Designing a minibinder against a Plesiomonas nickel transporter protein

The target is the nickel ABC transporter ATP-binding protein from Plesiomonas.

Target sequence: MLQLKQFGVETATYRWFGRPRWQARLQDINLQLHPGELVALVGASGAGKSLLVQGLLDLLPPHTRRTGKICITELTGSAQAPSGKSPAPHRLFSYIPQSVAALNPLRTIGAQLQRAGELAGIPPSQREPHIASLLQRHQLDDGIQQLHPHQISGGMAKRTLICCASLHHSRYSLADEVTAWLDDDNARATLRHLRERCEAGCGVLWITHDLALAAEYADRVAVLHAGRLVETLSSTELRRGGGSAYVQALWQALPQHGFHVTDPAQLQELARAAG

Starting binder: GDEEAKKELAYFIKNMGDEDRDLVYNILVQLPDILLKEVVEVFKNHPEKMDELVFEIKDVKLFRFPFLEDEEELKKRIKEVDEEIERIIKKFKQ

Predicted starting complex, target first:
């Protein structure tokens, strides 16, 4: 299992003379992610999602630091070690980026999949069979390997990014706003492919603003507000109308629930009470 | 690190989309100063290669970055990543 223990992110501002002033942007984040589990971390714009992603990837900007701990606990025996040599190093997360612009427009899809396989430490003779299997699993025609990113749909490009991440030997994936700007059908298709990762035993942390899709597709929903984890609950509980008054206010504001918009000042107060 | 190289880097990537620009900046400023300077030199001398170099370094950092509780093994993995990035940069210098 992967565990965030009092995880946080602080930024420094420097004055002319004196010590840096550290200001918390994320604080006291406690979250567990099990192998085979899909956890959605849901937050509005400005809730701290980007800093959380950067902190988990250890890619924070200058004058920014992590606080707390990230722990991995081995729950079962070690992974199947091949014949006497250690496998390629495992990463904390395979990363699935928000934008299909993460695909290099100057390279074919096939070249990028081959490069991802190379970086994952897959021997040259095994790369194409693995790529072909992943493309088939994600319902991508093998012929896309001859195409460039502008020659495929946005949905196909998203699935290609999932294939790139799936070549990686990590037990956890970080999916960063992967449904943003997609129509409903493409968003749901993307989420089914994330579920495929979970069925293969991968723990997936999905960063999103979409509470409705999170409630439908995730096992648990963690709600982030103003740099704090307000609440974590099962998707079943959320769909049954469970959760704090803050989560209920967010739920009722959804179009499917009649656009019951809570006053911003009251909403902030509900978030403080829940947290 | 090298503040002049960081300023030049920011200039070269300024027209990227905001979130991608920030990720790329954070990746590149974490490089050893000698490698950061070499990346900036490639941007200066071969601006047409800039996007491809950025994609190659990004791929290594996002796919090969280790998280290990063993501090000695972590240092070894970071060194391996930096050596791969050094090899990549050499390809782009001609």
């Amino acid at each position: 299992m992967l565990q965030l223990k009092q995880f946080g992110v602080e930024t420094a501002t420097y004055r002319w003379f004196g010590r840096p002033r550290w200001q918390a942007r994320l604080q006291d984040i406690n979250l567990q992610l099990h192998p085979g589990e899909l956890v959605a971390l849901v937050g509005a714009s400005g809730a701290g999602k980007s800093l959380l992603v950067q902190g988990l990837l250890d890619l924070l900007p200058p004058h920014t630091r992590r606080t707390g701990k990230i722990c991995i606990t081995e729950l079962t025996g070690s992974a199947q070690a091949p014949s006497g040599k250690s496998p390629a190093p495992h990463r904390l997360f395979s990363y699935i980026p928000q934008s299909v612009a993460a695909l290099n427009p100057l390279r074919t899809i096939g070249a990028q999949l081959q490069r991802a396989g190379e970086l994952a430490g897959i021997p040259p003779s095994q790369r194409e069979p693995h790529i072909a299997s992943l493309l088939q699993r994600h319902q991508l025609d093998d012929g896309i390997q001859q195409l460039h990113p502008h020659q495929i749909s946005g949905g196909m490009a998203k699935r290609t990014l999932i294939c790139c991440a799936s070549l990686h030997h990590s037990r956890y994936s970080l999916a960063d706003e992967v449904t943003a700007w997609l129509d409903d059908d493409n968003a749901r298709a993307t989420l089914r492919h994330l579920r495929e990762r979970c069925e293969a035993g991968c723990g997936v942390l999905w960063i999103t603003h979409d509470l409705a899709l999170a409630a439908e597709y995730a096992d648990r929903v963690a709600v982030l507000h103003a740099g704090r984890l307000v609440e974590t609950l099962s998707s079943t509980e959320l769909r049954r109308g469970g959760g704090s008054a803050y989560v209920q206010a967010l739920w009722q504001a959804l179009p499917q629930h009649g656009f019951h918009v809570t006053d911003p000042a009251q909403l902030q107060e509900l978030a403080r009470a829940a947290g | 690190g090298d503040e002049e190289a960081k300023k030049e880097l920011a200039y070269f990537i300024k027209n990227m989309g905001d979130e991608d620009r920030d990720l790329v900046y954070n990746i590149l400023v974490q490089l050893p100063d000698i490698l950061l300077k070499e990346v900036v030199e490639v941007f200066k001398n071969h601006p047409e290669k800039m996007d491809e170099l950025v994609f190659e370094i990004k791929d290594v950092k996002l796919f090969r970055f280790p998280f290990l509780e063993d501090e000695e093994e972590l240092k070894k993995r970071i060194k391996e990543v930096d050596e791969e990035i050094e090899r990549i940069i050499k390809k782009f210098k001609q």

All structures and outcomes here are computed predictions, untested by experiment.

What happens when the binder changes asparagine 26 to lysine, phenylalanine 55 to glutamate and valine 60 to tyrosine? Asn26 hydrogen-bonds to the target's Leu59 backbone, Phe55 rests on its Ala102–Pro105 stretch, and Val60 grazes its Leu119. Predicted binding is greatly reduced, with no reliable pose. A charge may suit Phe55's largely nonpolar patch poorly. The starting binder remains the working design.

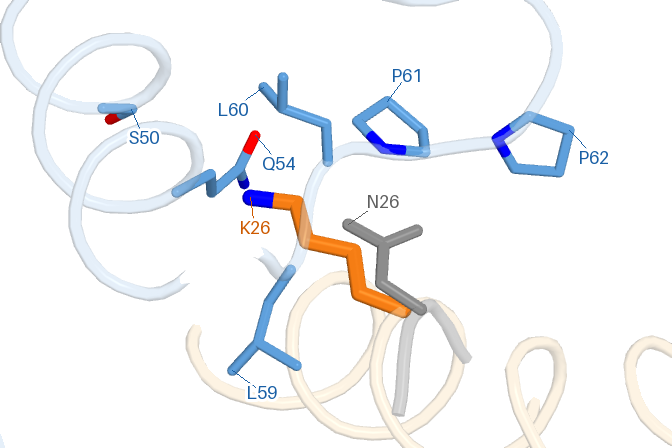
Asparagine 26 to lysine, overlaid on the earlier pose near target Leu59–Pro62, with the old side chain gray, the new orange and the target blue. In every panel, a dashed line is a polar contact in that particular model; a bond that most other predictions lack is treated as absent in the text.

How do glutamine 30 to aspartate, arginine 64 to methionine and glutamate 84 to arginine fare? They contact the target's Asp58 backbone, Arg91 and Arg115, respectively. Predicted binding falls sharply, and no dependable pose emerges. Like charges may repel: Asp30 would face target Asp58, and Arg84 would replace a salt bridge to target Arg115.

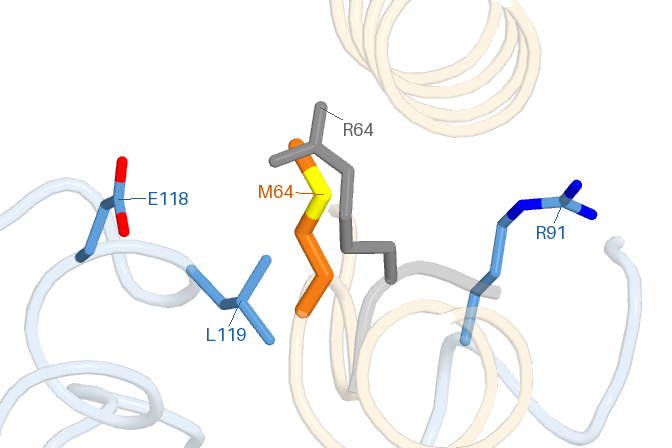
Arginine 64 to methionine, beside target Arg91, Glu118 and Leu119.

What about aspartate 20 to phenylalanine, proline 66 to leucine and glutamine 94 to asparagine? Only Pro66 touches the target, lightly, at His90. Predicted binding is greatly improved, and this candidate becomes the working design. Phe20 covers target Ala101 and Ala102, Leu66 meets target Pro89 and Arg91, and Asn94 stays uninvolved. Binder Lys58 also gains a hydrogen bond to the target's Ala102 backbone. Added nonpolar burial probably helps, though no substitution is tested alone.

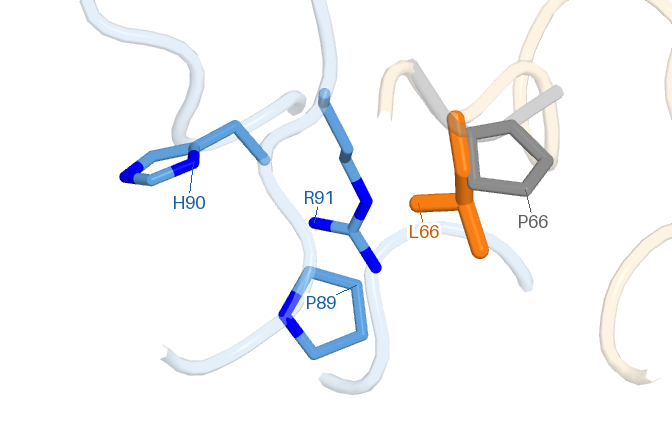
Proline 66 to leucine, beside target Pro89, His90 and Arg91.

What follows from phenylalanine 20 to arginine, leucine 23 to threonine and glutamine 30 to methionine? Phe20 covers the target's alanines, Leu23 meets its Tyr95, and Gln30 bonds to its Asp58 and Leu60 backbones. The candidate shows much reduced predicted binding and cannot be placed confidently. Plausibly, Arg20 and Thr23 sacrifice nonpolar packing, while methionine cannot donate glutamine's hydrogen bonds.

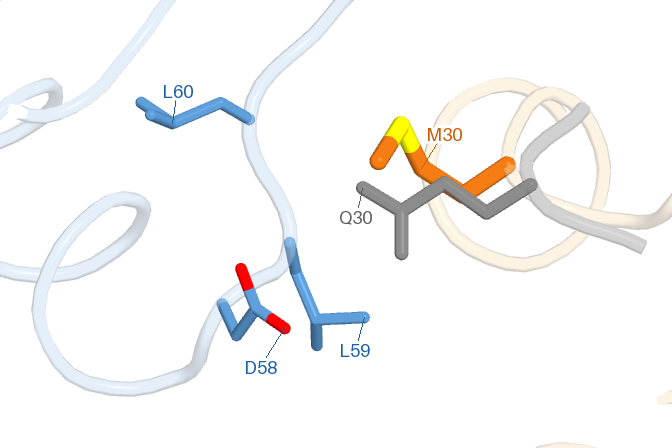
Glutamine 30 to methionine, overlaid on the earlier pose near target Asp58–Leu60.

Consider glutamine 30 to asparagine, leucine 68 to glycine and glutamate 69 to lysine: what results? Gln30 bonds to the target's Asp58 and Leu60 backbones, Leu68 touches its Pro89, and Glu69 brushes its Cys71 and Ile72. Predicted binding is improved, making this the working design. Asn30 keeps the Leu60 bond, while Gly68 and Lys69 make no lasting contact. Binder Val60, Lys61 and Phe65 gain contacts with target Leu119, Arg91 and His169, respectively, perhaps because glycine lets the loop resettle.

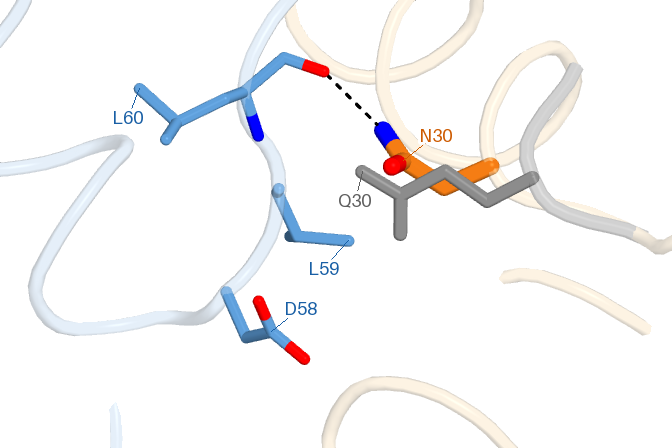
Glutamine 30 to asparagine, beside target Asp58–Leu60.

How does the binder respond to lysine 6 to phenylalanine, aspartate 59 to tryptophan and leucine 66 to valine? Lys6 touches target Pro62, Asp59 skims target Arg115 and Leu119, and Leu66 lies against target Arg91, sharing a backbone bond with His90. Predicted binding drops steeply. Trp59 reaches widely, including target Leu103 and Cys164, but the pose shifts and positions 6 and 66 disengage. The bulky ring may displace the binder.

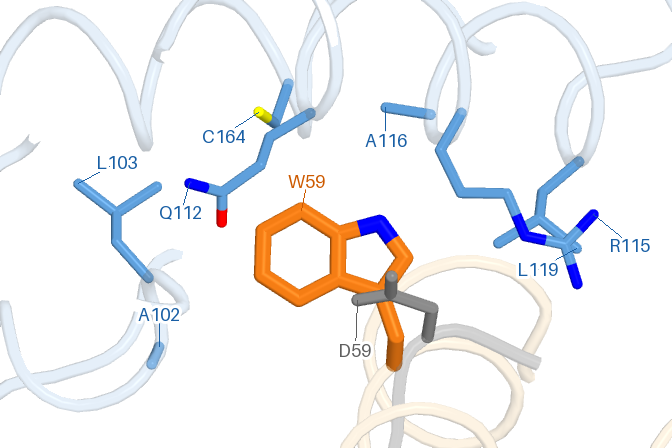
Aspartate 59 to tryptophan, among target Leu103, Arg115, Leu119 and Cys164.

What comes of phenylalanine 55 to tyrosine, leucine 62 to histidine and phenylalanine 63 to leucine? Phe55 covers target Ala102–Pro105, Leu62 meets target Tyr95, and Phe63 sits against target Ala116, Leu119 and Cys164, with a backbone bond to Ala120. The result is greatly reduced predicted binding. Tyr55 adds a bond to the target's Ala101 backbone and His62 retains Tyr95, but the pose moves and Leu63 loses Cys164 and Ala120. Leucine may underfill that site.

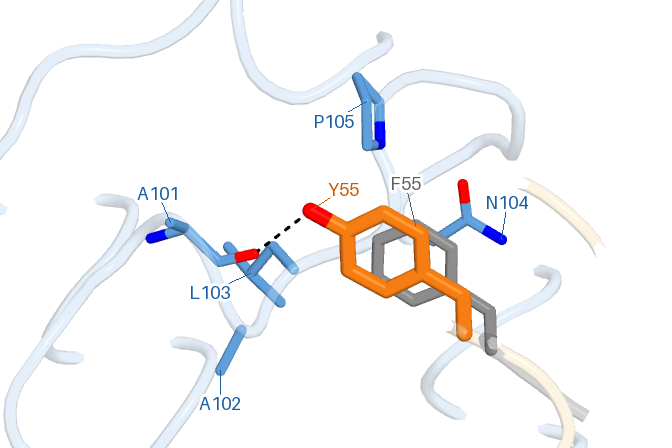
Phenylalanine 55 to tyrosine, beside target Ala101–Pro105.

And glutamate 19 to arginine, tyrosine 25 to phenylalanine and phenylalanine 55 to isoleucine? The originals touch the target's Gln98, Pro62 and Ala102–Pro105, respectively. Predicted binding is far weaker. The binder docks differently, with Arg19 at target Ser45, Ile55 at target Gln98 and Trp181, and Phe25 free. Phe55's flat ring may help anchor the original pose.

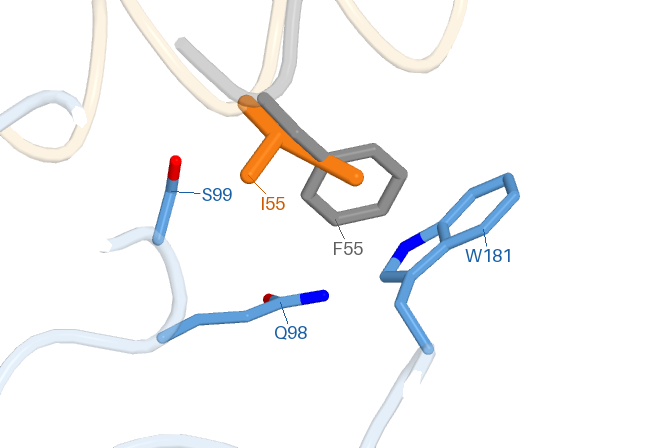
Phenylalanine 55 to isoleucine, with the old binder overlaid on the new pose near target Gln98, Ser99 and Trp181.

What do phenylalanine 20 to leucine, phenylalanine 63 to valine and leucine 66 to isoleucine do? The originals rest on the target's Ala101 and Ala102, its Ala116–Leu119–Cys164 cluster, and its Arg91, respectively. Predicted binding is heavily reduced. Leu20 keeps only Ala101, Val63 loses Ala116 and Cys164, and Ile66 touches target His90 without the former backbone bond. Shape apparently matters as well as hydrophobicity.

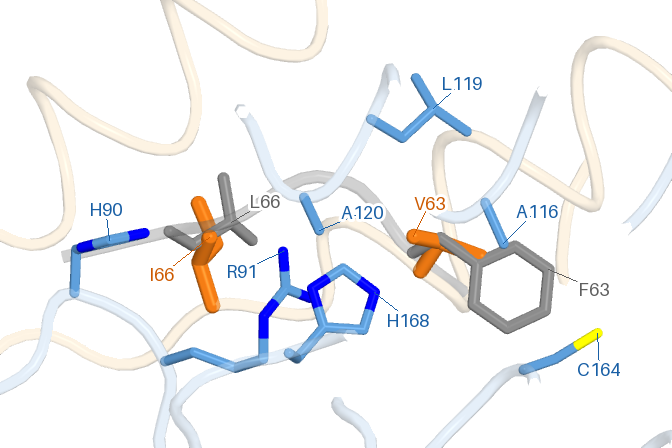
Phenylalanine 63 to valine and leucine 66 to isoleucine, near target His90, Arg91 and Leu119.

What if the substitutions are lysine 58 to glutamine, phenylalanine 63 to glycine and phenylalanine 65 to histidine? Lys58 bonds to the target's Ala102 backbone, Phe63 occupies its Leu119 cluster, and Phe65 contacts its Pro89, Ala120 and His169. Predicted binding declines severely, leaving the pose uncertain. Glycine presumably vacates the cluster, and histidine offers a more polar ring.

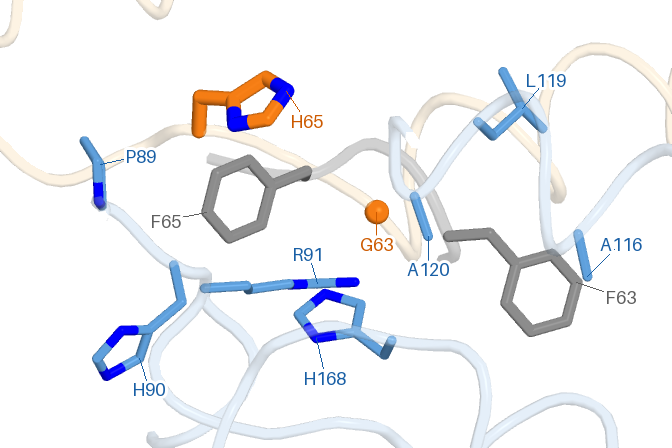
Phenylalanine 65 to histidine and phenylalanine 63 to glycine, overlaid on the earlier pose near target Pro89, Leu119 and Ala120.

How about glutamate 3 to glutamine, leucine 23 to tyrosine and leucine 66 to glutamine? Glu3 grazes target His63, Leu23 meets target Tyr95, and Leu66 leans on target Arg91. This candidate has much lower predicted binding and no trustworthy pose. Tyr23 may crowd its site, and Gln66 gives up a nonpolar side chain.

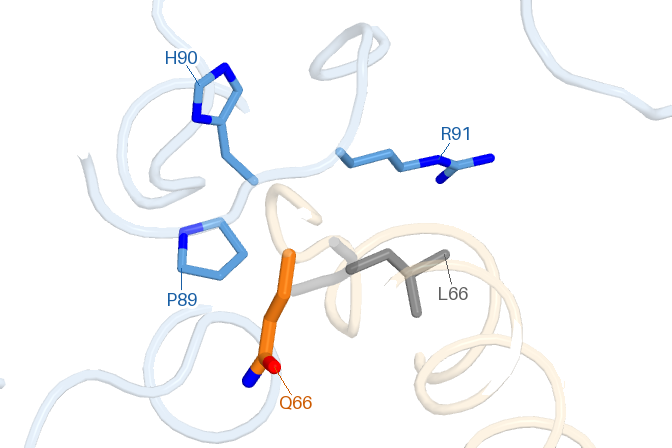
Leucine 66 to glutamine, overlaid on the earlier pose near target Pro89–Arg91.

What is the effect of glutamate 3 to arginine, phenylalanine 20 to serine and phenylalanine 63 to proline? Glu3 skims the target's His63, while the rings cover its alanine pair and Leu119 cluster. Predicted binding is reduced drastically, and placement is unreliable. Both rings are gone, and proline probably distorts the end of the binder's helix.

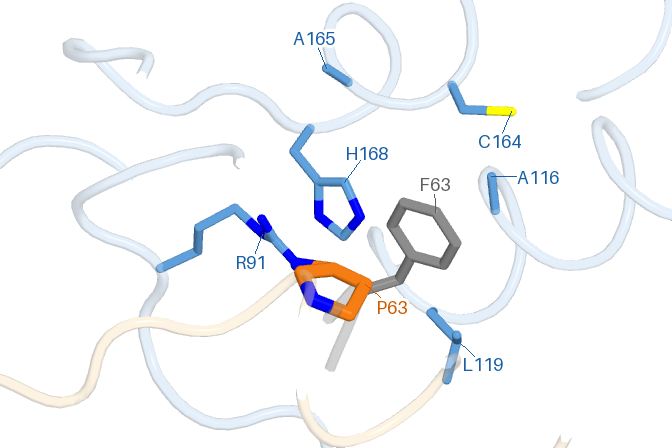
Phenylalanine 63 to proline, near target Ala116, Leu119 and Cys164.

How do lysine 58 to phenylalanine, phenylalanine 63 to tyrosine and phenylalanine 65 to tyrosine compare? Lys58 bonds to the target's Ala102 backbone, and the rings flank its Leu119 and Ala120. Predicted binding suffers greatly. Phe58 touches Ala102 without bonding, Tyr63 keeps its packing but loses the Ala120 backbone bond, and Tyr65 trades target Pro89 for His168 and Ser170. Lost hydrogen bonds or buried hydroxyls may contribute, but the contacts do not clearly explain so large a drop.

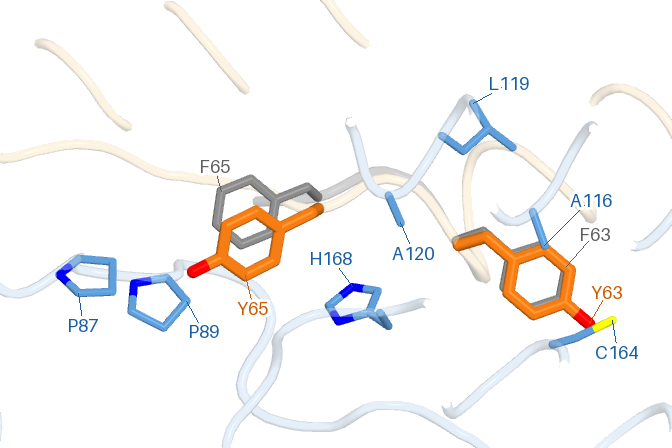
Phenylalanines 65 and 63 to tyrosine, near target Pro89, Leu119, Ala120 and His168.

What happens with asparagine 30 to arginine, arginine 64 to tyrosine and phenylalanine 65 to glutamate? Asn30 bonds to the target's Leu60 backbone, and Arg64 and Phe65 both bond to its Leu119 backbone. Predicted binding is again greatly reduced. In a shifted pose, Arg30 meets target Pro62, Tyr64 makes only glancing contact, Glu65 disengages, and binder Glu52 loses its salt bridge to target Arg107. The loop seems to lose its hold.

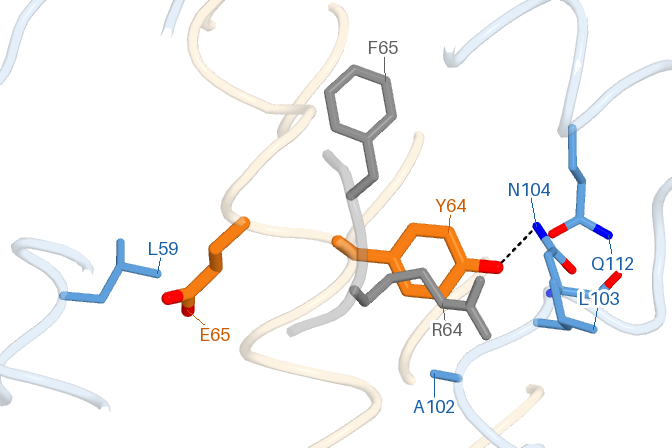
Phenylalanine 65 to glutamate and arginine 64 to tyrosine, with the old binder overlaid on the new pose near target Ala102, Asn104 and Gln112.

The best design carries Phe20, Asn30, Leu66, Gly68, Lys69 and Asn94. Its modelled interface is confident, and its predicted binding is greatly improved over the start.

Final binder: GDEEAKKELAYFIKNMGDEFRDLVYNILVNLPDILLKEVVEVFKNHPEKMDELVFEIKDVKLFRFLFGKDEEELKKRIKEVDEEIERIIKKFKN

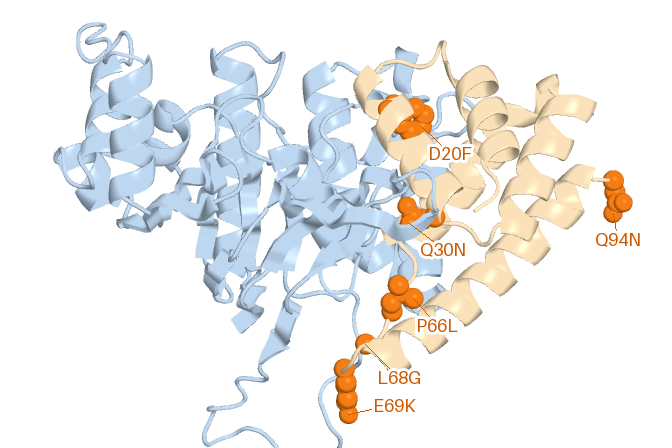
The final complex, with the target pale blue, the binder pale orange and the changed side chains as orange spheres.

The predictions favor phenylalanines at binder positions 20, 55, 63 and 65, covering the target's Ala101–Pro105 loop and the surface around its Leu119 and Ala120. They favor leucines at 23 and 62 against target Tyr95, and at 66 against target Arg91. Binder Asn26, Asn30, Lys58 and Arg64 supply hydrogen bonds to the target's backbone, while Glu52 and Glu56 pair with its Arg107 and Arg115. Because substitutions come in groups, individual roles remain inferences. The pattern argues against shrinking the rings, making them polar or charged, adding bulk at binder position 59, and placing like charges face to face.